# Fitting a nanobody to ferrous iron transport protein A

A tyrosine projects from a helix of ferrous iron transport protein A, from a Calditrichota bacterium, offering a binder both an aromatic ring to lean against and a hydroxyl for hydrogen bonding. Here a nanobody aimed at that site was edited round by round, each time starting from the working design, the best so far. All structures were modelled and all effects on binding were predicted from those models, not measured.

Target sequence: MKTLNDLKPGEKATICGFADRDADMAYLMELGMMEGTTVTFVKSAPLGDPIEIDVRGYHLSLRRSRARAIQVAG

Starting nanobody: EVQLVESGGGLVQAGESLRLSCAASGSISSDYVMGWYRQPPGKQREGVAAILSDDSTAYAESVKGRFAISKANAKNTVYLQMNSLRPEDTAVYYCKVFQRGQSYWGQGTQVTVSS

In silico complex, binder last:
Amino acid sequence: MKTLNDLKPGEKATICGFADRDADMAYLMELGMMEGTTVTFVKSAPLGDPIEIDVRGYHLSLRRSRARAIQVAG
Amino acid sequence: EVQLVESGGGLVQAGESLRLSCAASGSISSDYVMGWYRQPPGKQREGVAAILSDDSTAYAESVKGRFAISKANAKNTVYLQMNSLRPEDTAVYYCKVFQRGQSYWGQGTQVTVSS
Repeated sequence: MKTLNDLKPGEKATICGFADRDADMAYLMELGMMEGTTVTFVKSAPLGDPIEIDVRGYHLSLRRSRARAIQVAG
Repeated sequence: EVQLVESGGGLVQAGESLRLSCAASGSISSDYVMGWYRQPPGKQREGVAAILSDDSTAYAESVKGRFAISKANAKNTVYLQMNSLRPEDTAVYYCKVFQRGQSYWGQGTQVTVSS
């Protein structure tokens, strides 16, 4: 399953699912990270983790472990 | 029950900094999310910054690079460092805790930035 963790800088993808439903994921969904939303991979930190993502006017710095729980198509 | 106490708001001039604090008490789970929202005069409440249980963060594009969220897990406290403040940052700032499917809100602290 392709996830946010598999994207490269500049790449866009559409969220199609979530591997977990914990409090963190519920909060991200309240910010608009829902199925059908387009996200952009901006870059990874110099040490490779976390990654930076743009979505619906928010700038996210996500641990790669969190990014692996966000499934994408595109 | 979760109770939130916000502090650090005030009146400042454009370009200055403020640091907001929000202390959570009561039945705090080990798996919680804390964040800041703001309500500008005459506008809807909007998200500003959040820090997740795994230290992932989210920032509104309008504040990225100027604001920094952090937390002190031992104190169940979240901070919002607000630098390079602008008049458009004027708002009531609310702390929010989300856990176990429920949201808890602080009473809000006023931040006013004059030019």

Numbering runs sequentially along each chain, not by an antibody scheme. The tyrosine, target Y27, initially lay against the nanobody's V33, Y37, A50 and K96, with the acidic target residues D24 and E30 on either side. Nearby, the nanobody's CDR2 paired backbone to backbone with a target strand at H59 and S61.

## Round 1: L52R + T57V

The CDR2 edits L52R + T57V were predicted to destabilize the complex. Binder L52 had rested on target D24 and L28, while T57 made a backbone hydrogen bond with target S61. The variant could not be placed reliably, so neither edit could be singled out.

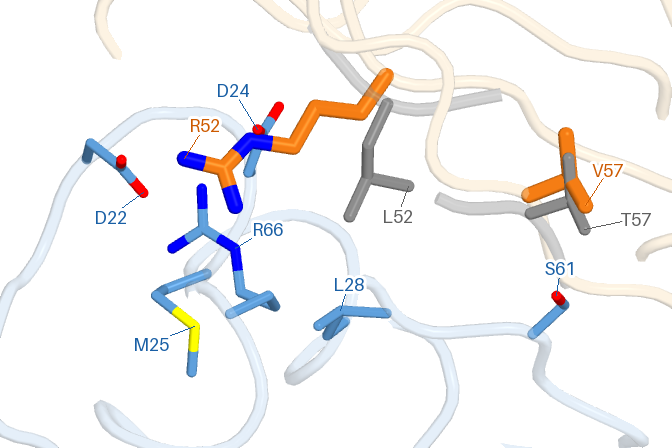
L52R + T57V overlaid on the earlier pose, with old side chains gray, new ones orange and target residues, including D24, L28 and S61, blue. These views use one predicted model apiece and draw its polar contacts as dashes; the discussion ignores those that don't recur across predictions.

## Round 2: V33I + K96Y

V33I + K96Y was predicted to destabilize the complex greatly. Both original residues had touched target Y27, and K96, in CDR3, also formed a salt bridge with target E30. Tyrosine cannot supply that charge, though with a second edit and no dependable pose, the cause remained uncertain.

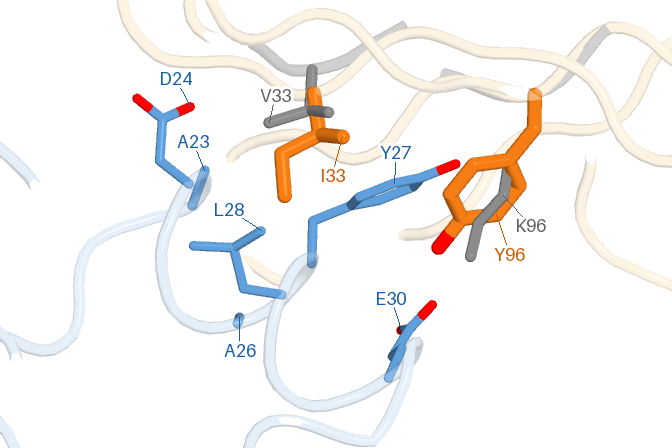
V33I + K96Y overlaid on the earlier pose, near target D24, Y27 and E30.

## Round 3: L52H

L52H alone was predicted to be strongly destabilizing. The variant had no convincing pose, but a rigid, polar ring may be a poor substitute for the leucine that lay against target L28 and D24.

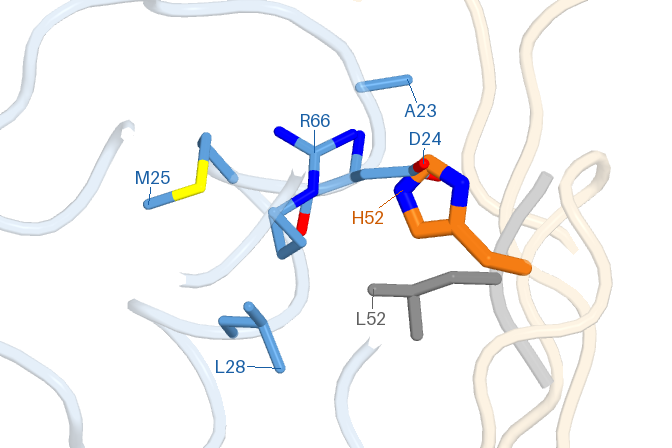
L52H overlaid on the earlier pose, beside target D24 and L28.

## Round 4: L52A + D54E

Together, L52A + D54E were predicted to destabilize the complex. Binder D54 had paired with target R66 while sitting near the like-charged target D24. Glutamate keeps that charge, and alanine probably falls short of target L28, but the new contacts could not be established.

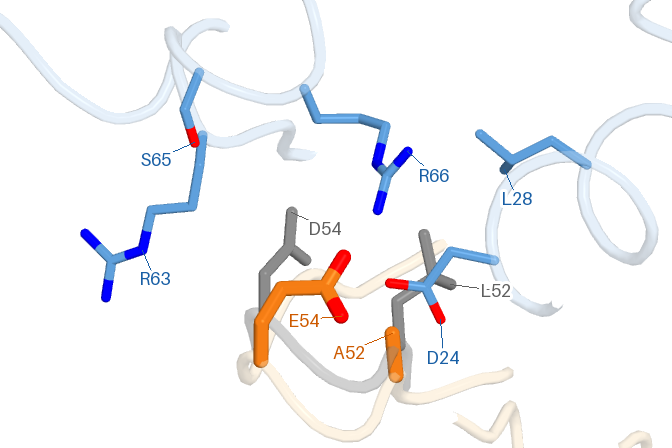
L52A + D54E overlaid on the earlier pose, near target D24, L28 and R66.

## Round 5: T57W

T57W was predicted to stabilize the complex and entered the working design. Threonine had offered only its backbone hydrogen bond to target S61. Tryptophan kept it, added further hydrogen bonding to S61, and spread across target E52, H59, L60 and S61. Covering these strands with a broad ring apparently outweighed the loss of binder Y37's hydrogen bond to target Y27 and of binder S56's contacts with target L62 and R63.

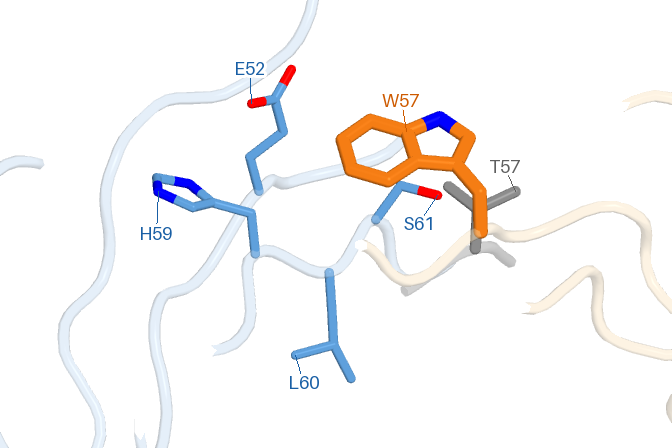
T57W with target E52, H59, L60 and S61.

## Round 6: W57Q

W57Q was predicted to destabilize the complex sharply. Glutamine retained only the backbone bond to target S61. The earlier contacts of binder Y37 and S56 returned without compensating, which suggested that the ring's packing mattered more.

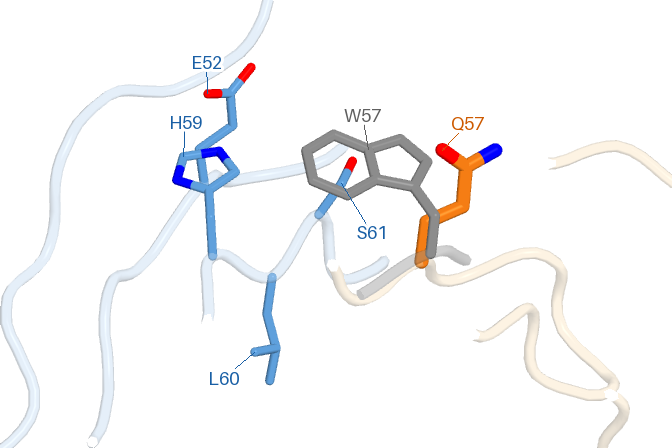
W57Q beside target E52, H59, L60 and S61.

## Round 7: A50M

The prediction for A50M, in CDR2, was a less stable complex. Methionine kept alanine's contact with target Y27 and reached target L31, but binder W57 lost some hydrogen bonding to target S61. The extra bulk may have nudged the nanobody out of its preferred seat.

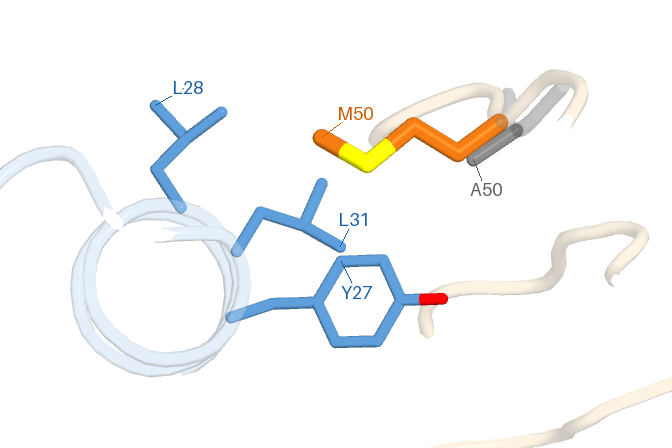
A50M with target Y27, L28 and L31.

## Round 8: V33E

V33E was predicted to destabilize the complex severely. This CDR1 valine had touched target D24 and Y27. No reliable pose emerged, but repulsion between the new glutamate and D24 was a plausible cause.

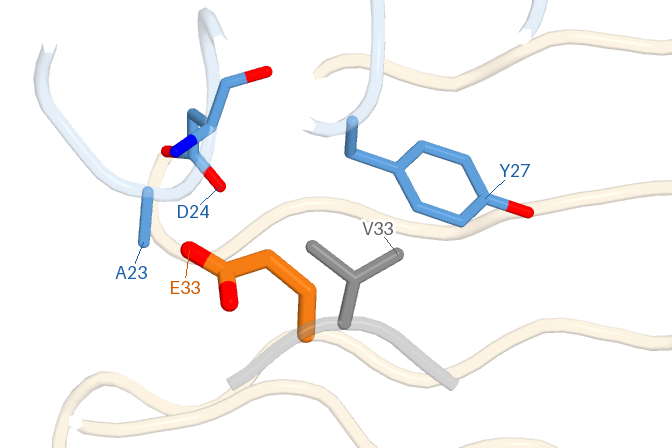
V33E near target A23, D24 and Y27.

## Round 9: Y59W

Y59W brought a large predicted loss of stability. Binder Y59 had bonded to target H59 through its backbone, which tryptophan could in principle also do. The variant's placement was uncertain, and the contacts did not explain the result.

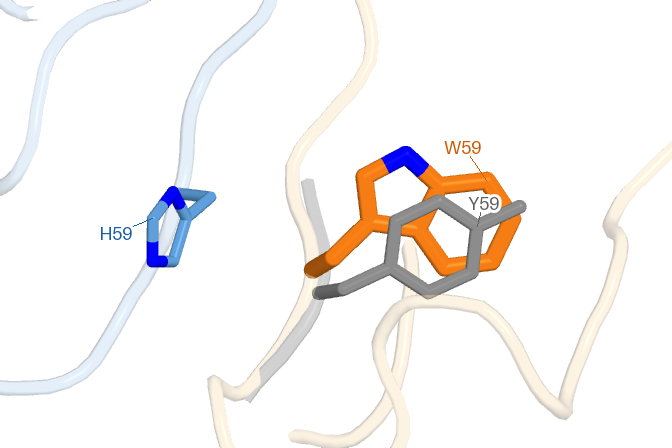
Y59W beside target H59.

## Round 10: A50N

A50N was predicted to leave the complex far less stable. Alanine had tucked against target Y27. Although no trustworthy pose was found, a larger, polar amide might be hard to bury beside that ring.

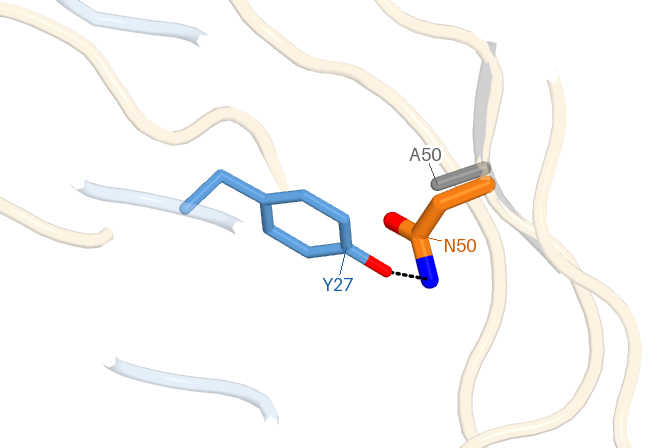
A50N beside target Y27.

## Round 11: Y32K + F98M

Y32K + F98M was predicted to stabilize the complex, and both edits were carried forward. In CDR1, Y32 had only grazed target D24, and lysine made no lasting contact. In CDR3, F98 had rested on target A26, whereas methionine reached both A26 and Y27. A flexible chain may follow the helix better, though this round did not separate the edits.

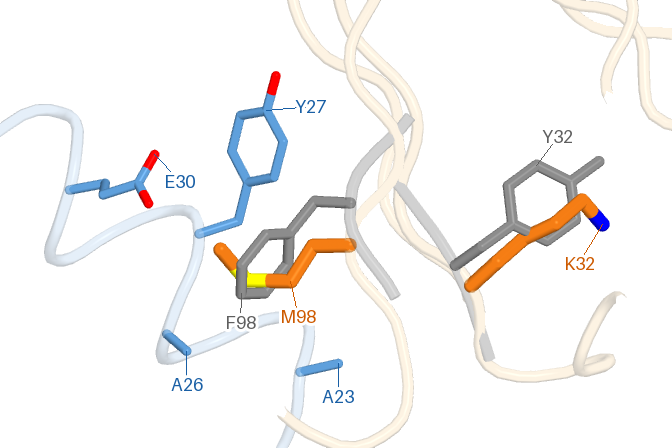
Y32K + F98M with target A23, A26, Y27 and E30.

## Round 12: L52M

L52M was predicted to make the complex more stable and joined the working design. Methionine preserved leucine's contacts with target D24 and L28 and extended to target Y27. Binder A58 also met that tyrosine, while binder D54 lost its salt bridge to target R66. A longer, unbranched hydrophobic chain seemed to suit this face of the helix.

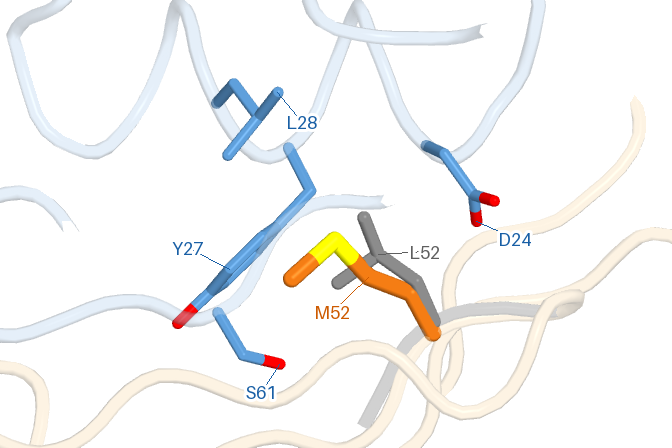
L52M with target D24, Y27, L28 and S61.

## Round 13: D31W + W57H

D31W + W57H was predicted to destabilize the complex substantially. The first edit removed a negative charge near target D24, but its tryptophan merely brushed target A23. Histidine at binder position 57 stayed on target S61 while giving up E52, H59 and L60. That echoed W57Q, although D31W may have contributed.

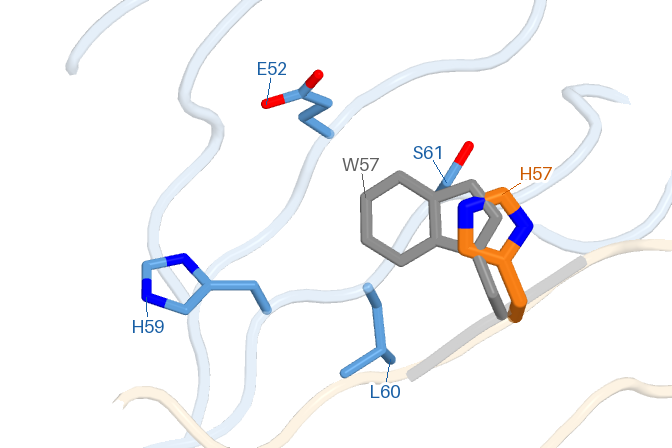
W57H with target E52, H59, L60 and S61.

## Round 14: M52F + M98F

M52F + M98F lowered the predicted stability of the complex. Binder F52 touched the same target residues as methionine had, D24, Y27 and L28, while F98 exchanged target E30 for A23. Rigid rings may fit less closely here, but either edit could have been responsible.

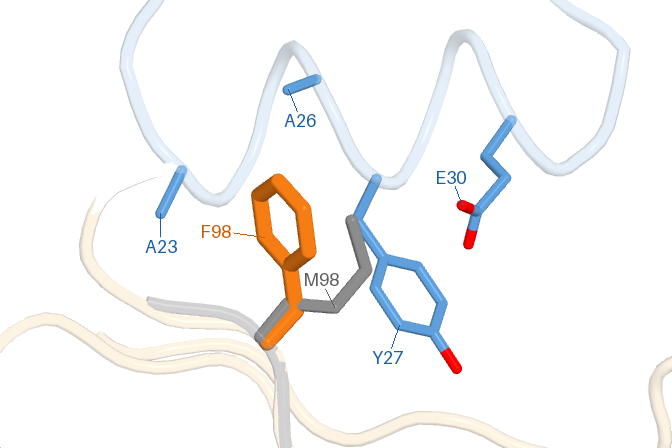
M98F with target A23, A26, Y27 and E30.

## Round 15: A50I + S53K

A50I + S53K was predicted to destabilize the complex markedly. Isoleucine, like methionine before it, reached target L31 as well as Y27. Binder S53 had hydrogen-bonded to target D24 through both backbone and side chain, whereas lysine hardly reached it despite the complementary charge. Crowding and lost hydrogen bonds may both have played a part.

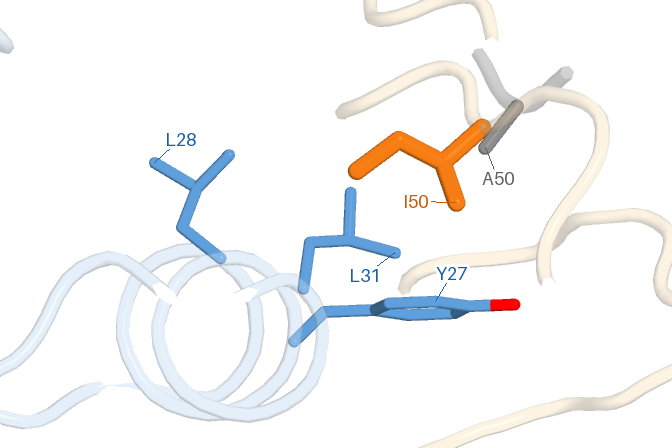
A50I with target Y27, L28 and L31.

## Round 16: S56W

A large predicted destabilization followed S56W. The CDR2 serine had skimmed target S61, L62 and R63, while tryptophan pressed against target M25, L28, L62 and R66. However, binder W57 lost a hydrogen bond to target S61, and binder A58 left target Y27. The ring may have won its contacts by disturbing its neighbors.

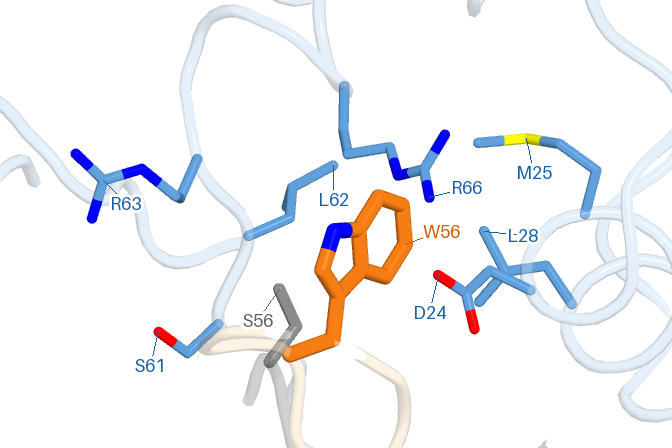
S56W among target residues including M25, L28, L62 and R66.

## Round 17: M98F

On its own, M98F was predicted to destabilize the complex. Methionine had lain along target A26, Y27 and E30, whereas phenylalanine touched A23 and A26. This reversal isolated the preference for methionine, probably reflecting its better fit along the helix.

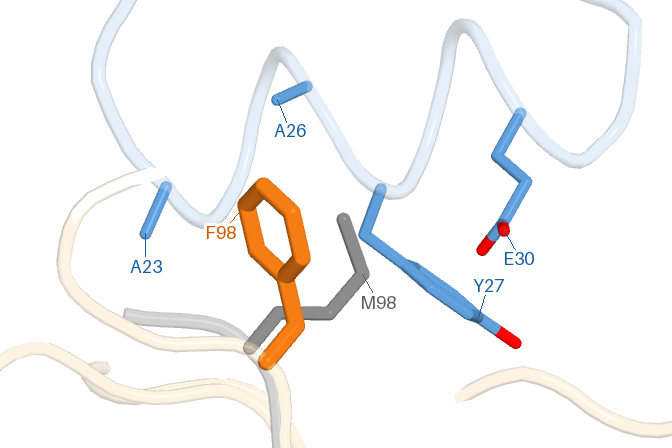
M98F beside target A23, A26, Y27 and E30.

## Round 18: V33A + S56G

V33A + S56G was predicted to stabilize the complex, and the working design took both edits. Alanine gave up valine's contacts with target A23 and D24 but kept Y27, while glycine only brushed target S61. Elsewhere, the backbone of binder G35 gained a hydrogen bond to target Y27, and framework residue Y37 settled against target Y27 and L31. Trimming one or both side chains may have let the helix sit closer.

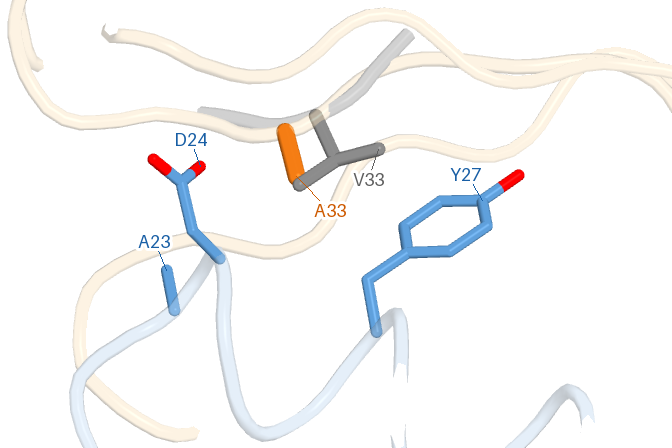
V33A with target A23, D24 and Y27.

## Round 19: A58G

A58G was predicted to destabilize the complex. The CDR2 alanine had rested on target L60, whereas glycine scarcely met H59 or L60, and binder Y37 lost its contact with target L31. Here even a methyl group appeared useful, though glycine's added flexibility could also have mattered.

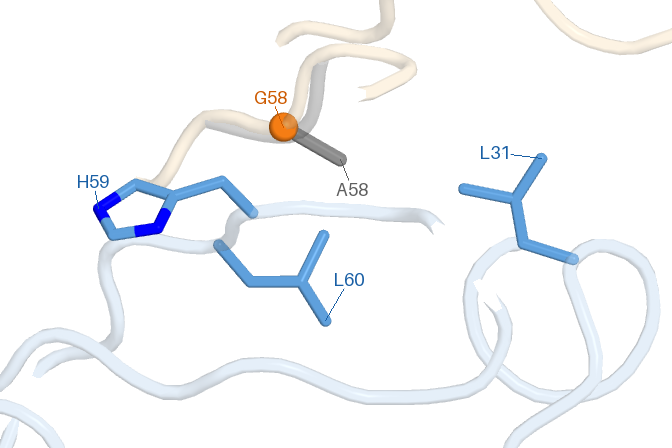
A58G with target L31, H59 and L60.

## The resulting design

The best design came from round 18 and carried Y32K + V33A + L52M + S56G + T57W + F98M. Its interface was modelled with confidence, and its complex was predicted to be far more stable than the starting one.

Final sequence: EVQLVESGGGLVQAGESLRLSCAASGSISSDKAMGWYRQPPGKQREGVAAIMSDDGWAYAESVKGRFAISKANAKNTVYLQMNSLRPEDTAVYYCKVMQRGQSYWGQGTQVTVSS

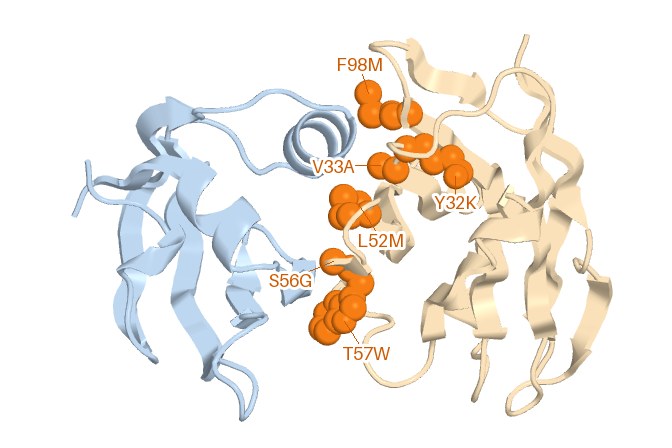
The whole final complex, with the target pale blue, the binder pale orange and side chains that differ from the start as orange spheres.

## What this target wants

On the helix, the predictions favored surrounding target Y27 with small residues at binder positions 33 and 50 and flexible methionines at 52 and 98. The best design also retained polar partners for the flanking acids, with binder S53 bonding to target D24 and binder K96 to target E30.

On the strand, they favored backbone pairing through binder positions 57, 59 and 61, a broad tryptophan at 57, and alanine at 58 against target L60.

They disfavored extra bulk at binder positions 50 and 56, an acid at 33, histidine at 52, smaller side chains at 57 and tryptophan at 59. Added contacts alone did not ensure a predicted gain: a large ring suited position 57 over the strand, while the helix preferred side chains that were small or able to bend.